The antibody Fv covered an acidic helix and the neighbouring, partly hydrophobic strands of its target, a HicB-like antitoxin domain-containing protein from the Terrabacteria group. All structures and binding outcomes here were computed, and none was measured.

Target sequence: MQKITSNLPLSYYMELKYQIILIPDPSGGYVATIEELPGCLSQGDSIEEALDNIAEAKELWLECTYENKQEIELPRTSGNFERYIIRYI

Starting Fv, numbered sequentially along each chain: VH: EVQLVESGGGLVQPGGSLRLSCAASGFTLRINMMHWVRQAPGKGLEWVAGIIPKLGRTYYADSVKGRFTISADTSKNTAYLQMNSLRAEDTAVYYCARPESGQSGILEYWGQGTLVTVSS VL: DIQMTQSPSSLSASVGDRVTITCRASQDSYFGFAWYQQKPGKAPKLLISWYDQLQSGVPSRFSGSGSGTDFTLTISSLQPEDFATYYCQQSYLDSSTFGQGTKVEIK

Predicted starting complex, target first:
Amino acid sequence: MQKITSNLPLSYYMELKYQIILIPDPSGGYVATIEELPGCLSQGDSIEEALDNIAEAKELWLECTYENKQEIELPRTSGNFERYIIRYI
Amino acid sequence: EVQLVESGGGLVQPGGSLRLSCAASGFTLRINMMHWVRQAPGKGLEWVAGIIPKLGRTYYADSVKGRFTISADTSKNTAYLQMNSLRAEDTAVYYCARPESGQSGILEYWGQGTLVTVSS
Amino acid sequence: DIQMTQSPSSLSASVGDRVTITCRASQDSYFGFAWYQQKPGKAPKLLISWYDQLQSGVPSRFSGSGSGTDFTLTISSLQPEDFATYYCQQSYLDSSTFGQGTKVEIK
């Protein structure tokens, strides 16, 4: 794990576009996660709900990590908007 | 330095109530998740409850749902576990713990634990 | 509900031995997985997070591996200070489950 020492504002990180992984839950609904952000997870009864919830979780994750001066991994993929994929396990 | 200090454990009769406290320092509780994990004497670890203070969201193990309430007072940087309708099987050392990062239940920082004994 | 089964429940080994502890989940994991060490009278200590990520300050003789439902903690060369009970954990968004523990005794 590489430490990142940066003077960039929290708003810079809040605008980053991460790929969202949706995992269908056997009991119904979806779990959402962002692989670059360990522990950034949510769930919802629908894709839309899961995507809304992961956006909220991302904001909290970034705020917490930023204020704790911990490493924030940048998105591994590039793009102008958030994308998601569905991963079946 | 991240520190967690539990308090409020003790001896209580079945059906009774007890409130545990977890005083946090070295980080801001409001923006971090907090968990309670218990360990009965000679037994393994059992997750009990979690809270995301900023969002007001709480989660409970089935074994305590309806009897225990997790809460936080962010102005005091302290989390609580209100335990009602206590049973003998609730006898355990109770730890509060904070995740390594984010909203996970993977717990890097632990308190020393506080003993709760439920006995007639 | 996911159940976590550790094997063995206890073991004895000599200093320098390679020790392997396994953990089986009843369902495929897709959230988080970790290993903890606990010494008598102490809180658990996180050793490995996210399947194979060694925590800071944890000796490199500890390693984690596995995927799906089968996971392994390995101690490559057992040391006297490794006497402890070890727990696996699967972490879910709204819950968490620990294995029943493996007690490691030093001969």

The heavy chain lay along the helix, over target Glu56, Leu60, Glu63, Cys64 and Glu67. The light chain covered the strands, including target Ile23, Val31 and Leu41 to Gln43. Each mutant was made from, and compared with, the template, meaning the best design up to that point.

The first mutant combined heavy-chain L55R and S104D. Leu55 had rested against target Leu60, while Ser104 had only grazed target Gly39. Predicted affinity fell sharply, and the mutant could not be placed reliably on the target. Putting a charge against a leucine may have been costly, although the two mutations were not tested apart.

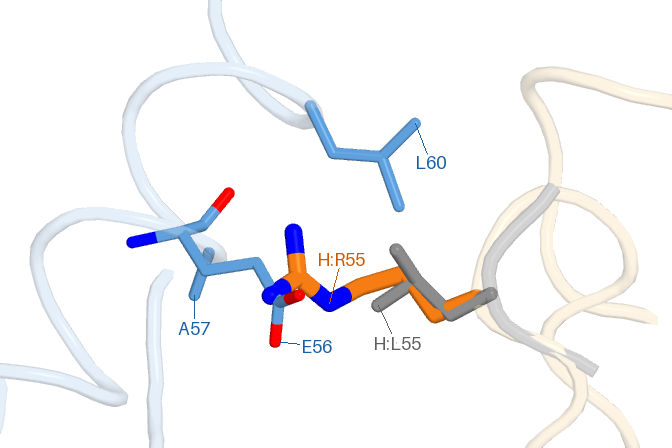
Heavy-chain L55R is overlaid on the template's pose near target Glu56, Ala57 and Leu60, with the old side chain gray, the new one orange and target residues blue. Each close-up shows one of several predicted models, with close polar atoms joined by dashes; the discussion ignores those that don't recur across predictions.

Heavy-chain F27Y and L55I changed a ring at the fringe of target Asn68 and the same leucine on target Leu60. This was a much poorer predicted binder, with no dependable model of the complex. Both substitutions were conservative, and the contacts did not explain the loss.

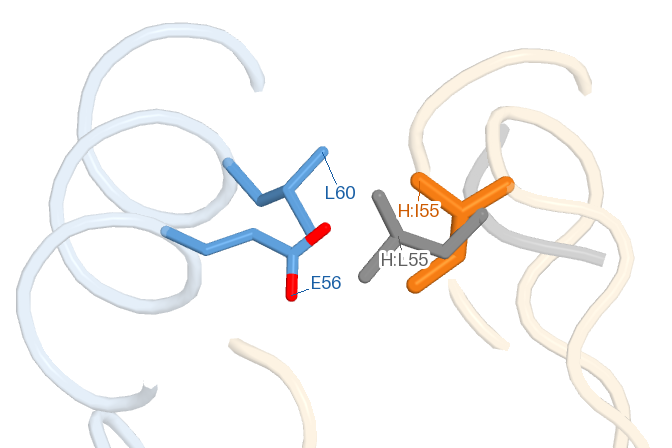
Heavy-chain L55I is shown with target Glu56 and Leu60.

Heavy-chain R30S and Q103G shortened an arginine that had formed a salt bridge with target Glu63 and a glutamine that had leaned on target Leu60. The predicted effect was strongly negative, and the binding mode was uncertain. Trimming both side chains probably left too little hold on the helix.

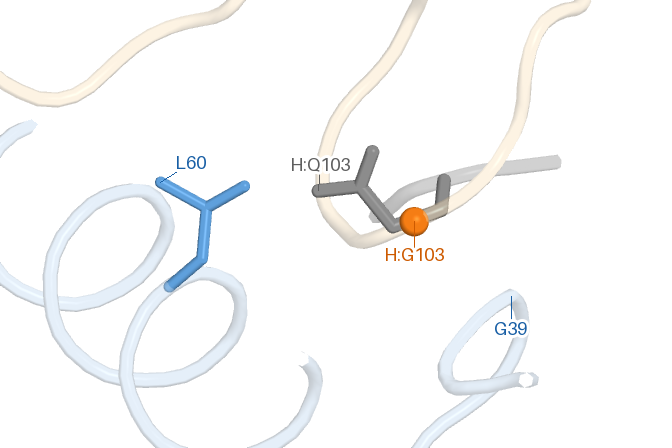
Heavy-chain Q103G is shown with target Gly39 and Leu60.

Heavy-chain R30G also removed the partner of target Glu63, this time alongside light-chain D94N, at a position with no lasting target contact. Predicted affinity was far lower, and no clear placement emerged. The lost charge pair or glycine's added flexibility could have contributed.

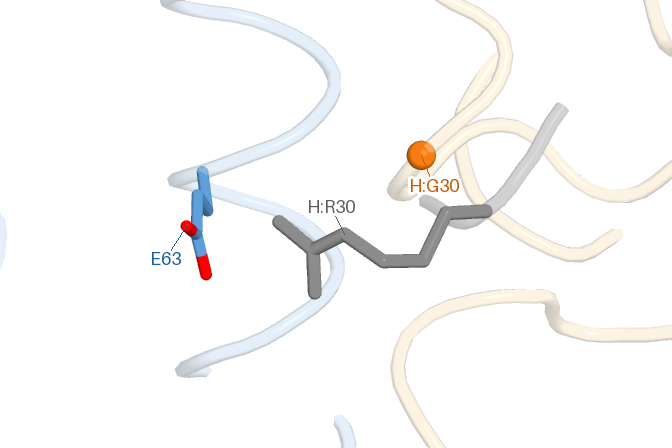
Heavy-chain R30G is shown with target Glu63.

In the next mutant, heavy-chain R30L replaced that salt-bridging arginine, and light-chain Y30H replaced a ring lying on target Ile23 and Ile89. Predicted affinity fell. The leucine found no steady partner, the histidine kept the tyrosine's contacts, and heavy-chain Thr28 gained packing and a hydrogen bond with target Glu67. That gain apparently did not offset the missing salt bridge, the more polar ring on a hydrophobic patch, or both.

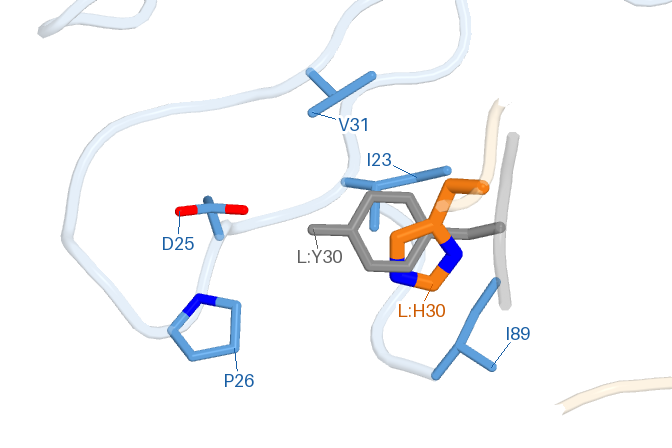
Light-chain Y30H is shown with target Ile23, Val31 and Ile89.

Heavy-chain L55W enlarged the residue on target Leu60, while light-chain D94Q changed one without a steady contact. Predicted affinity was about the same, so the starting design remained the template. The tryptophan covered target Glu56 as well as Leu60, heavy-chain Lys54 gained a salt bridge to target Glu59, and heavy-chain Thr28 hydrogen-bonded to target Glu67. However, light-chain Leu93 lost target Leu41. There seemed to be room for a large ring at heavy-chain position 55.

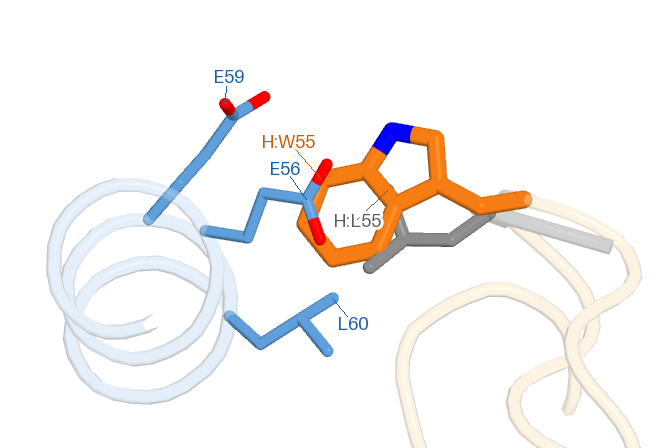
Heavy-chain L55W is shown with target Glu56, Glu59 and Leu60, with the template overlaid on the mutant's pose.

Heavy-chain S101P came with light-chain L93Y. The serine had just brushed target Pro38, and the leucine had lain across target Leu41, Ser42 and Gln43. Predicted affinity rose sharply, and both mutations entered the template. The Fv shifted, setting the proline against target Cys64 and the tyrosine against target Gln43. Light-chain Phe31 gained target Ser42, light-chain Trp50 traded target Pro38 for Leu41, and heavy-chain Thr28 hydrogen-bonded to target Glu67. Heavy-chain Ile31 and Leu55 lost target Cys64 and Leu60, respectively. Proline may have stiffened CDR-H3 in a useful shape, but neither mutation could be credited alone.

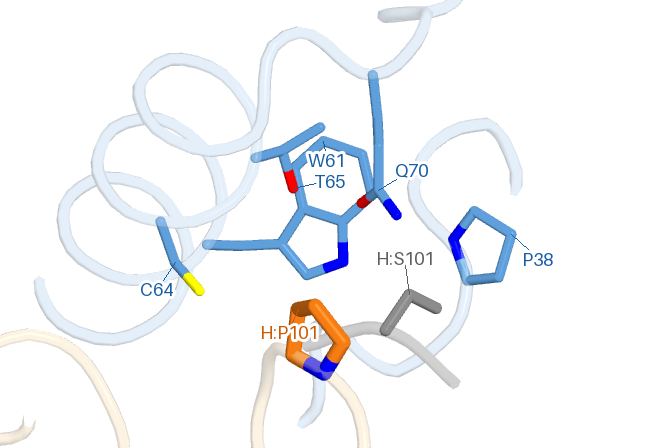
Heavy-chain S101P is shown with target Pro38, Trp61 and Cys64.

Heavy-chain N32W replaced a residue in marginal contact with target Cys64, and light-chain S56T changed one with no regular target partner. The mutant was a better predicted binder and became the template. The tryptophan packed against target Cys64 and Asn68 and hydrogen-bonded to Glu67, while the new threonine stayed unengaged. Heavy-chain Ile31 and Leu55 recovered their lost contacts, and heavy-chain Thr28 added a backbone hydrogen bond with target Glu67. An indole, offering both a broad face and a hydrogen-bond donor, plausibly suited this end of the helix, though it was not tested alone.

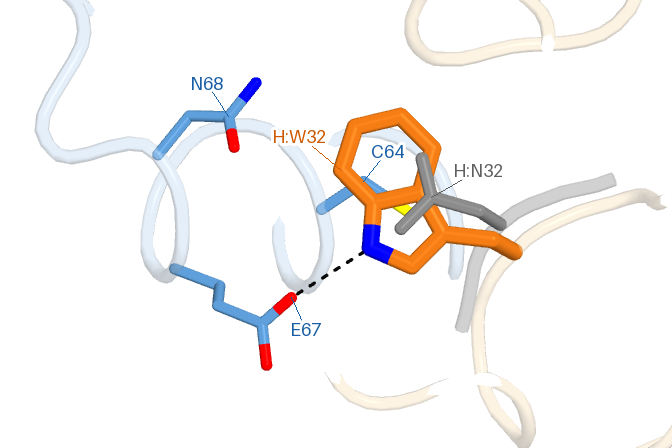
Heavy-chain N32W is shown with target Cys64, Glu67 and Asn68.

Heavy-chain L55Y and Q103V followed. By then the leucine touched target Glu56 and Leu60, and the glutamine shared a backbone-to-backbone hydrogen bond with target Gly39. Predicted affinity was higher, and both mutations were carried forward. The tyrosine kept the leucine's packing and added a hydrogen bond to target Glu59, while the valine settled on target Ala57. Further packing appeared between heavy-chain Ile52 and target Leu60, heavy-chain Lys54 and target Glu63, and light-chain Phe31 and target Gln43. Together, a hydroxyl-tipped ring and a compact hydrophobe seemed to match a nonpolar patch edged with glutamates.

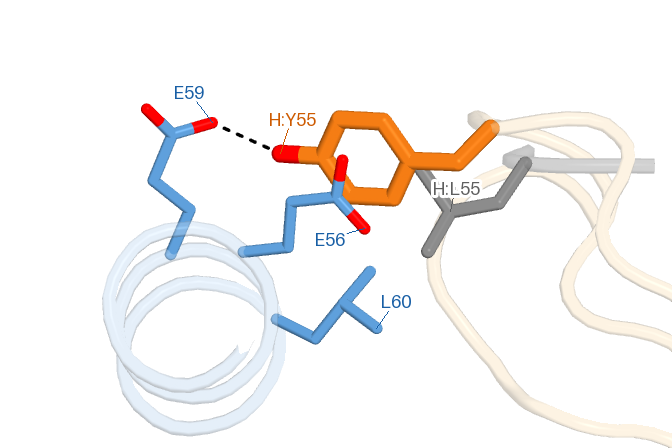
Heavy-chain L55Y is shown with target Glu56, Glu59 and Leu60.

Heavy-chain Y55R and light-chain Y93H replaced the tyrosine on target Glu56, Glu59 and Leu60 and the tyrosine on target Gln43. Predicted affinity fell steeply. The arginine formed salt bridges with both glutamates but left target Leu60, and the histidine stayed on target Gln43. Heavy-chain Val103 lost target Ala57, although heavy-chain Arg57 and Pro101 gained packing on target Glu56 and Trp61, respectively. The added charge pairs apparently could not make up for the hydrophobic contacts that were lost.

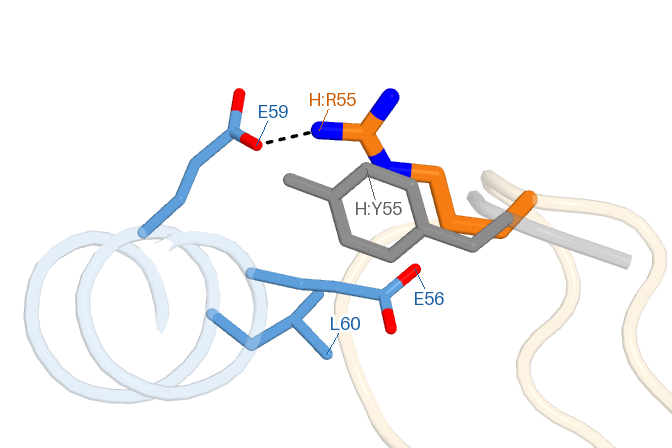
Heavy-chain Y55R is shown with target Glu56, Glu59 and Leu60.

Heavy-chain V103W was paired with light-chain F31L. The valine had sat on target Ala57, and the phenylalanine had spanned target Val31, Leu41, Ser42 and Gln43. The result was a far poorer predicted binder. The tryptophan reached target Ser42, Glu56, Ala57 and Leu60, but the leucine retained only target Leu41. Reduced coverage of the strands, crowding by the tryptophan, or both may have been responsible.

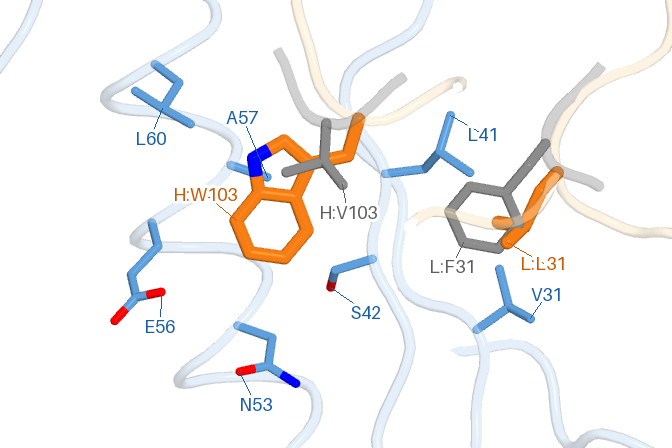
Heavy-chain V103W and light-chain F31L are shown with target Val31, Leu41, Ser42, Glu56, Ala57 and Leu60.

Heavy-chain F27Y and R98Y altered residues that had only skimmed target Glu67 and Asn68, respectively. Predicted affinity was much lower, and the complex could not be modelled with confidence. Such slight contacts did not account for this, but both positions commonly support antibody loop shape, so the effect may have been indirect.

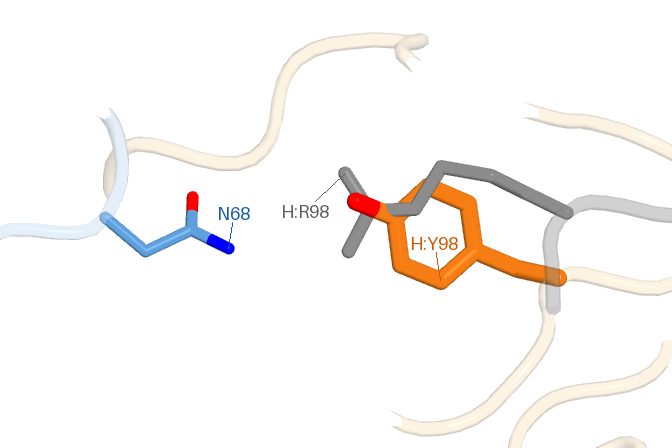
Heavy-chain R98Y is shown with target Asn68.

Heavy-chain Y55N removed the ring contacting target Glu56, Glu59 and Leu60, while light-chain Y93R removed the one on target Gln43. The predicted effect was negative. The asparagine hydrogen-bonded to target Glu56. The arginine formed a salt bridge with that glutamate, hydrogen-bonded to target Ser42 and Asn53, and packed against the latter. Heavy-chain Pro101 gained target Trp61, but heavy-chain positions 54 and 55 both lost target Leu60. Again, polar contacts seemed a poor exchange for covering that leucine.

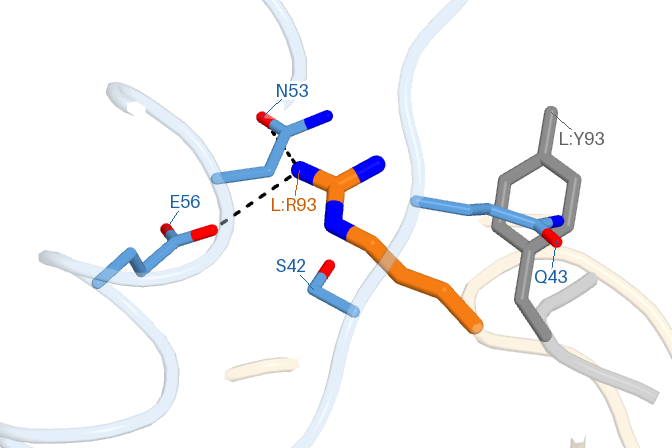
Light-chain Y93R is shown with target Ser42, Gln43, Asn53 and Glu56.

Heavy-chain T28H and R57Y replaced the threonine hydrogen-bonded to target Glu67 and the arginine paired with target Glu56. Predicted affinity fell a long way, and the Fv had no well-defined position. The mutant may have lost polar anchors toward both ends of the helix.

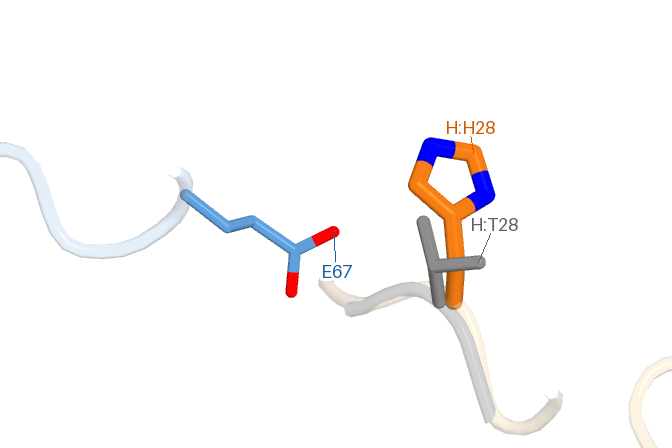
Heavy-chain T28H is overlaid on the template's pose beside target Glu67.

Heavy-chain Y55R was then combined with heavy-chain R98L, changing the tyrosine over target Glu56, Glu59 and Leu60 and the arginine at the edge of target Asn68. This was a much poorer predicted binder, without a trustworthy placement. The result fitted the other mutants with arginine at heavy-chain position 55, though disturbing the base of CDR-H3 could also have mattered.

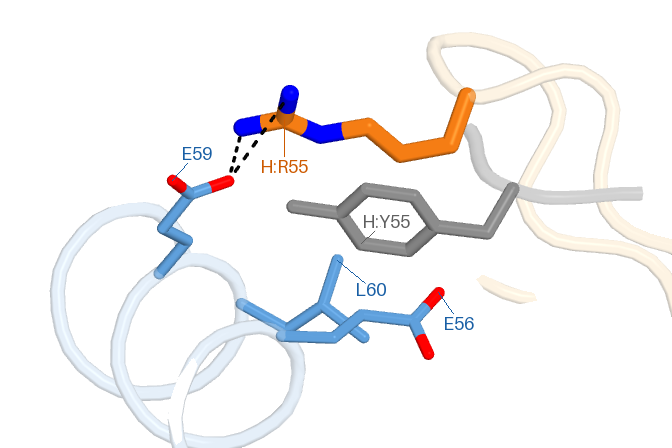
Heavy-chain Y55R is shown beside target Glu56, Glu59 and Leu60.

Heavy-chain Y55G and V103Q stripped away the same tyrosine side chain and restored glutamine where valine had met target Ala57. The predicted effect was strongly negative, and no contacts could be assigned reliably. Both mutations probably reduced nonpolar packing against the helix.

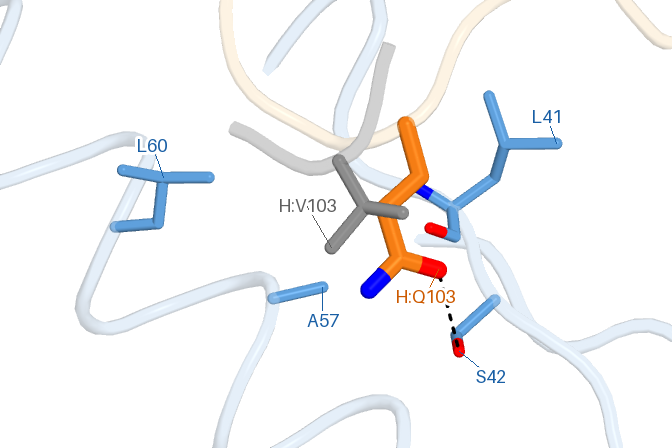
Heavy-chain V103Q is shown with target Leu41, Ser42, Ala57 and Leu60.

Heavy-chain K54E and Y55F changed adjacent residues. The lysine had formed salt bridges with target Glu59 and Glu63 and lain against Leu60 and Glu63, while the tyrosine had hydrogen-bonded to target Glu59 and covered Glu56 and Leu60. Predicted affinity was far lower, with the binding mode unresolved. Repulsion from the acidic helix was a likely cause, perhaps compounded by the missing hydroxyl.

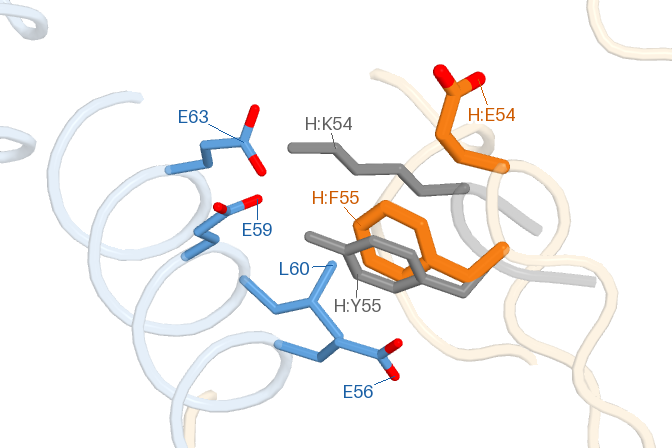
Heavy-chain K54E and Y55F are overlaid on the template's pose near target Glu56, Glu59, Leu60 and Glu63.

The best design overall was the template carrying heavy-chain N32W, L55Y, S101P and Q103V with light-chain S56T and L93Y. Its interface was modelled with confidence, and its predicted affinity was far higher than that of the starting Fv.

Final sequence: VH: EVQLVESGGGLVQPGGSLRLSCAASGFTLRIWMMHWVRQAPGKGLEWVAGIIPKYGRTYYADSVKGRFTISADTSKNTAYLQMNSLRAEDTAVYYCARPEPGVSGILEYWGQGTLVTVSS VL: DIQMTQSPSSLSASVGDRVTITCRASQDSYFGFAWYQQKPGKAPKLLISWYDQLQTGVPSRFSGSGSGTDFTLTISSLQPEDFATYYCQQSYYDSSTFGQGTKVEIK

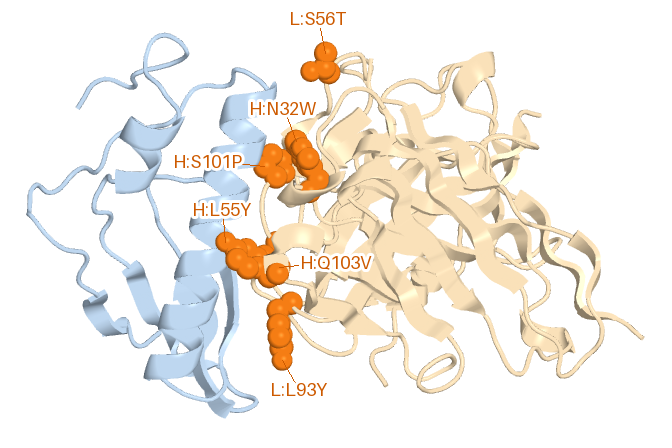
The final complex is shown with the target pale blue, the binder pale orange and the side chains that differ from the start as orange spheres.

The predictions favored covering the helix's nonpolar residues while giving its glutamates polar partners. Heavy-chain Ile52, Lys54 and Tyr55 covered target Leu60, the compact heavy-chain Val103 met target Ala57, and heavy-chain Ile31, Trp32 and Pro101 gathered on target Cys64. Around them, the positive charges of heavy-chain Lys54 and Arg57 paired with target Glu56, Glu59 and Glu63. Hydrogen bonds ran from heavy-chain Tyr55 to target Glu59 and from heavy-chain Thr28 and Trp32 to target Glu67. On the strands, the favored design used aromatic side chains at light-chain positions 30, 31, 50 and 93.

Because mutations came in pairs, preferences at single positions remained inferences. With that limit, the predictions favored keeping heavy-chain Phe27, Arg30 and Arg98, although none was a main contact in the final interface. They argued against an acid at heavy-chain position 54, a very bulky residue at heavy-chain position 103 together with a smaller one at light-chain position 31, and arginine, asparagine or glycine at heavy-chain position 55. Even with new salt bridges on offer, they favored keeping target Leu60 covered.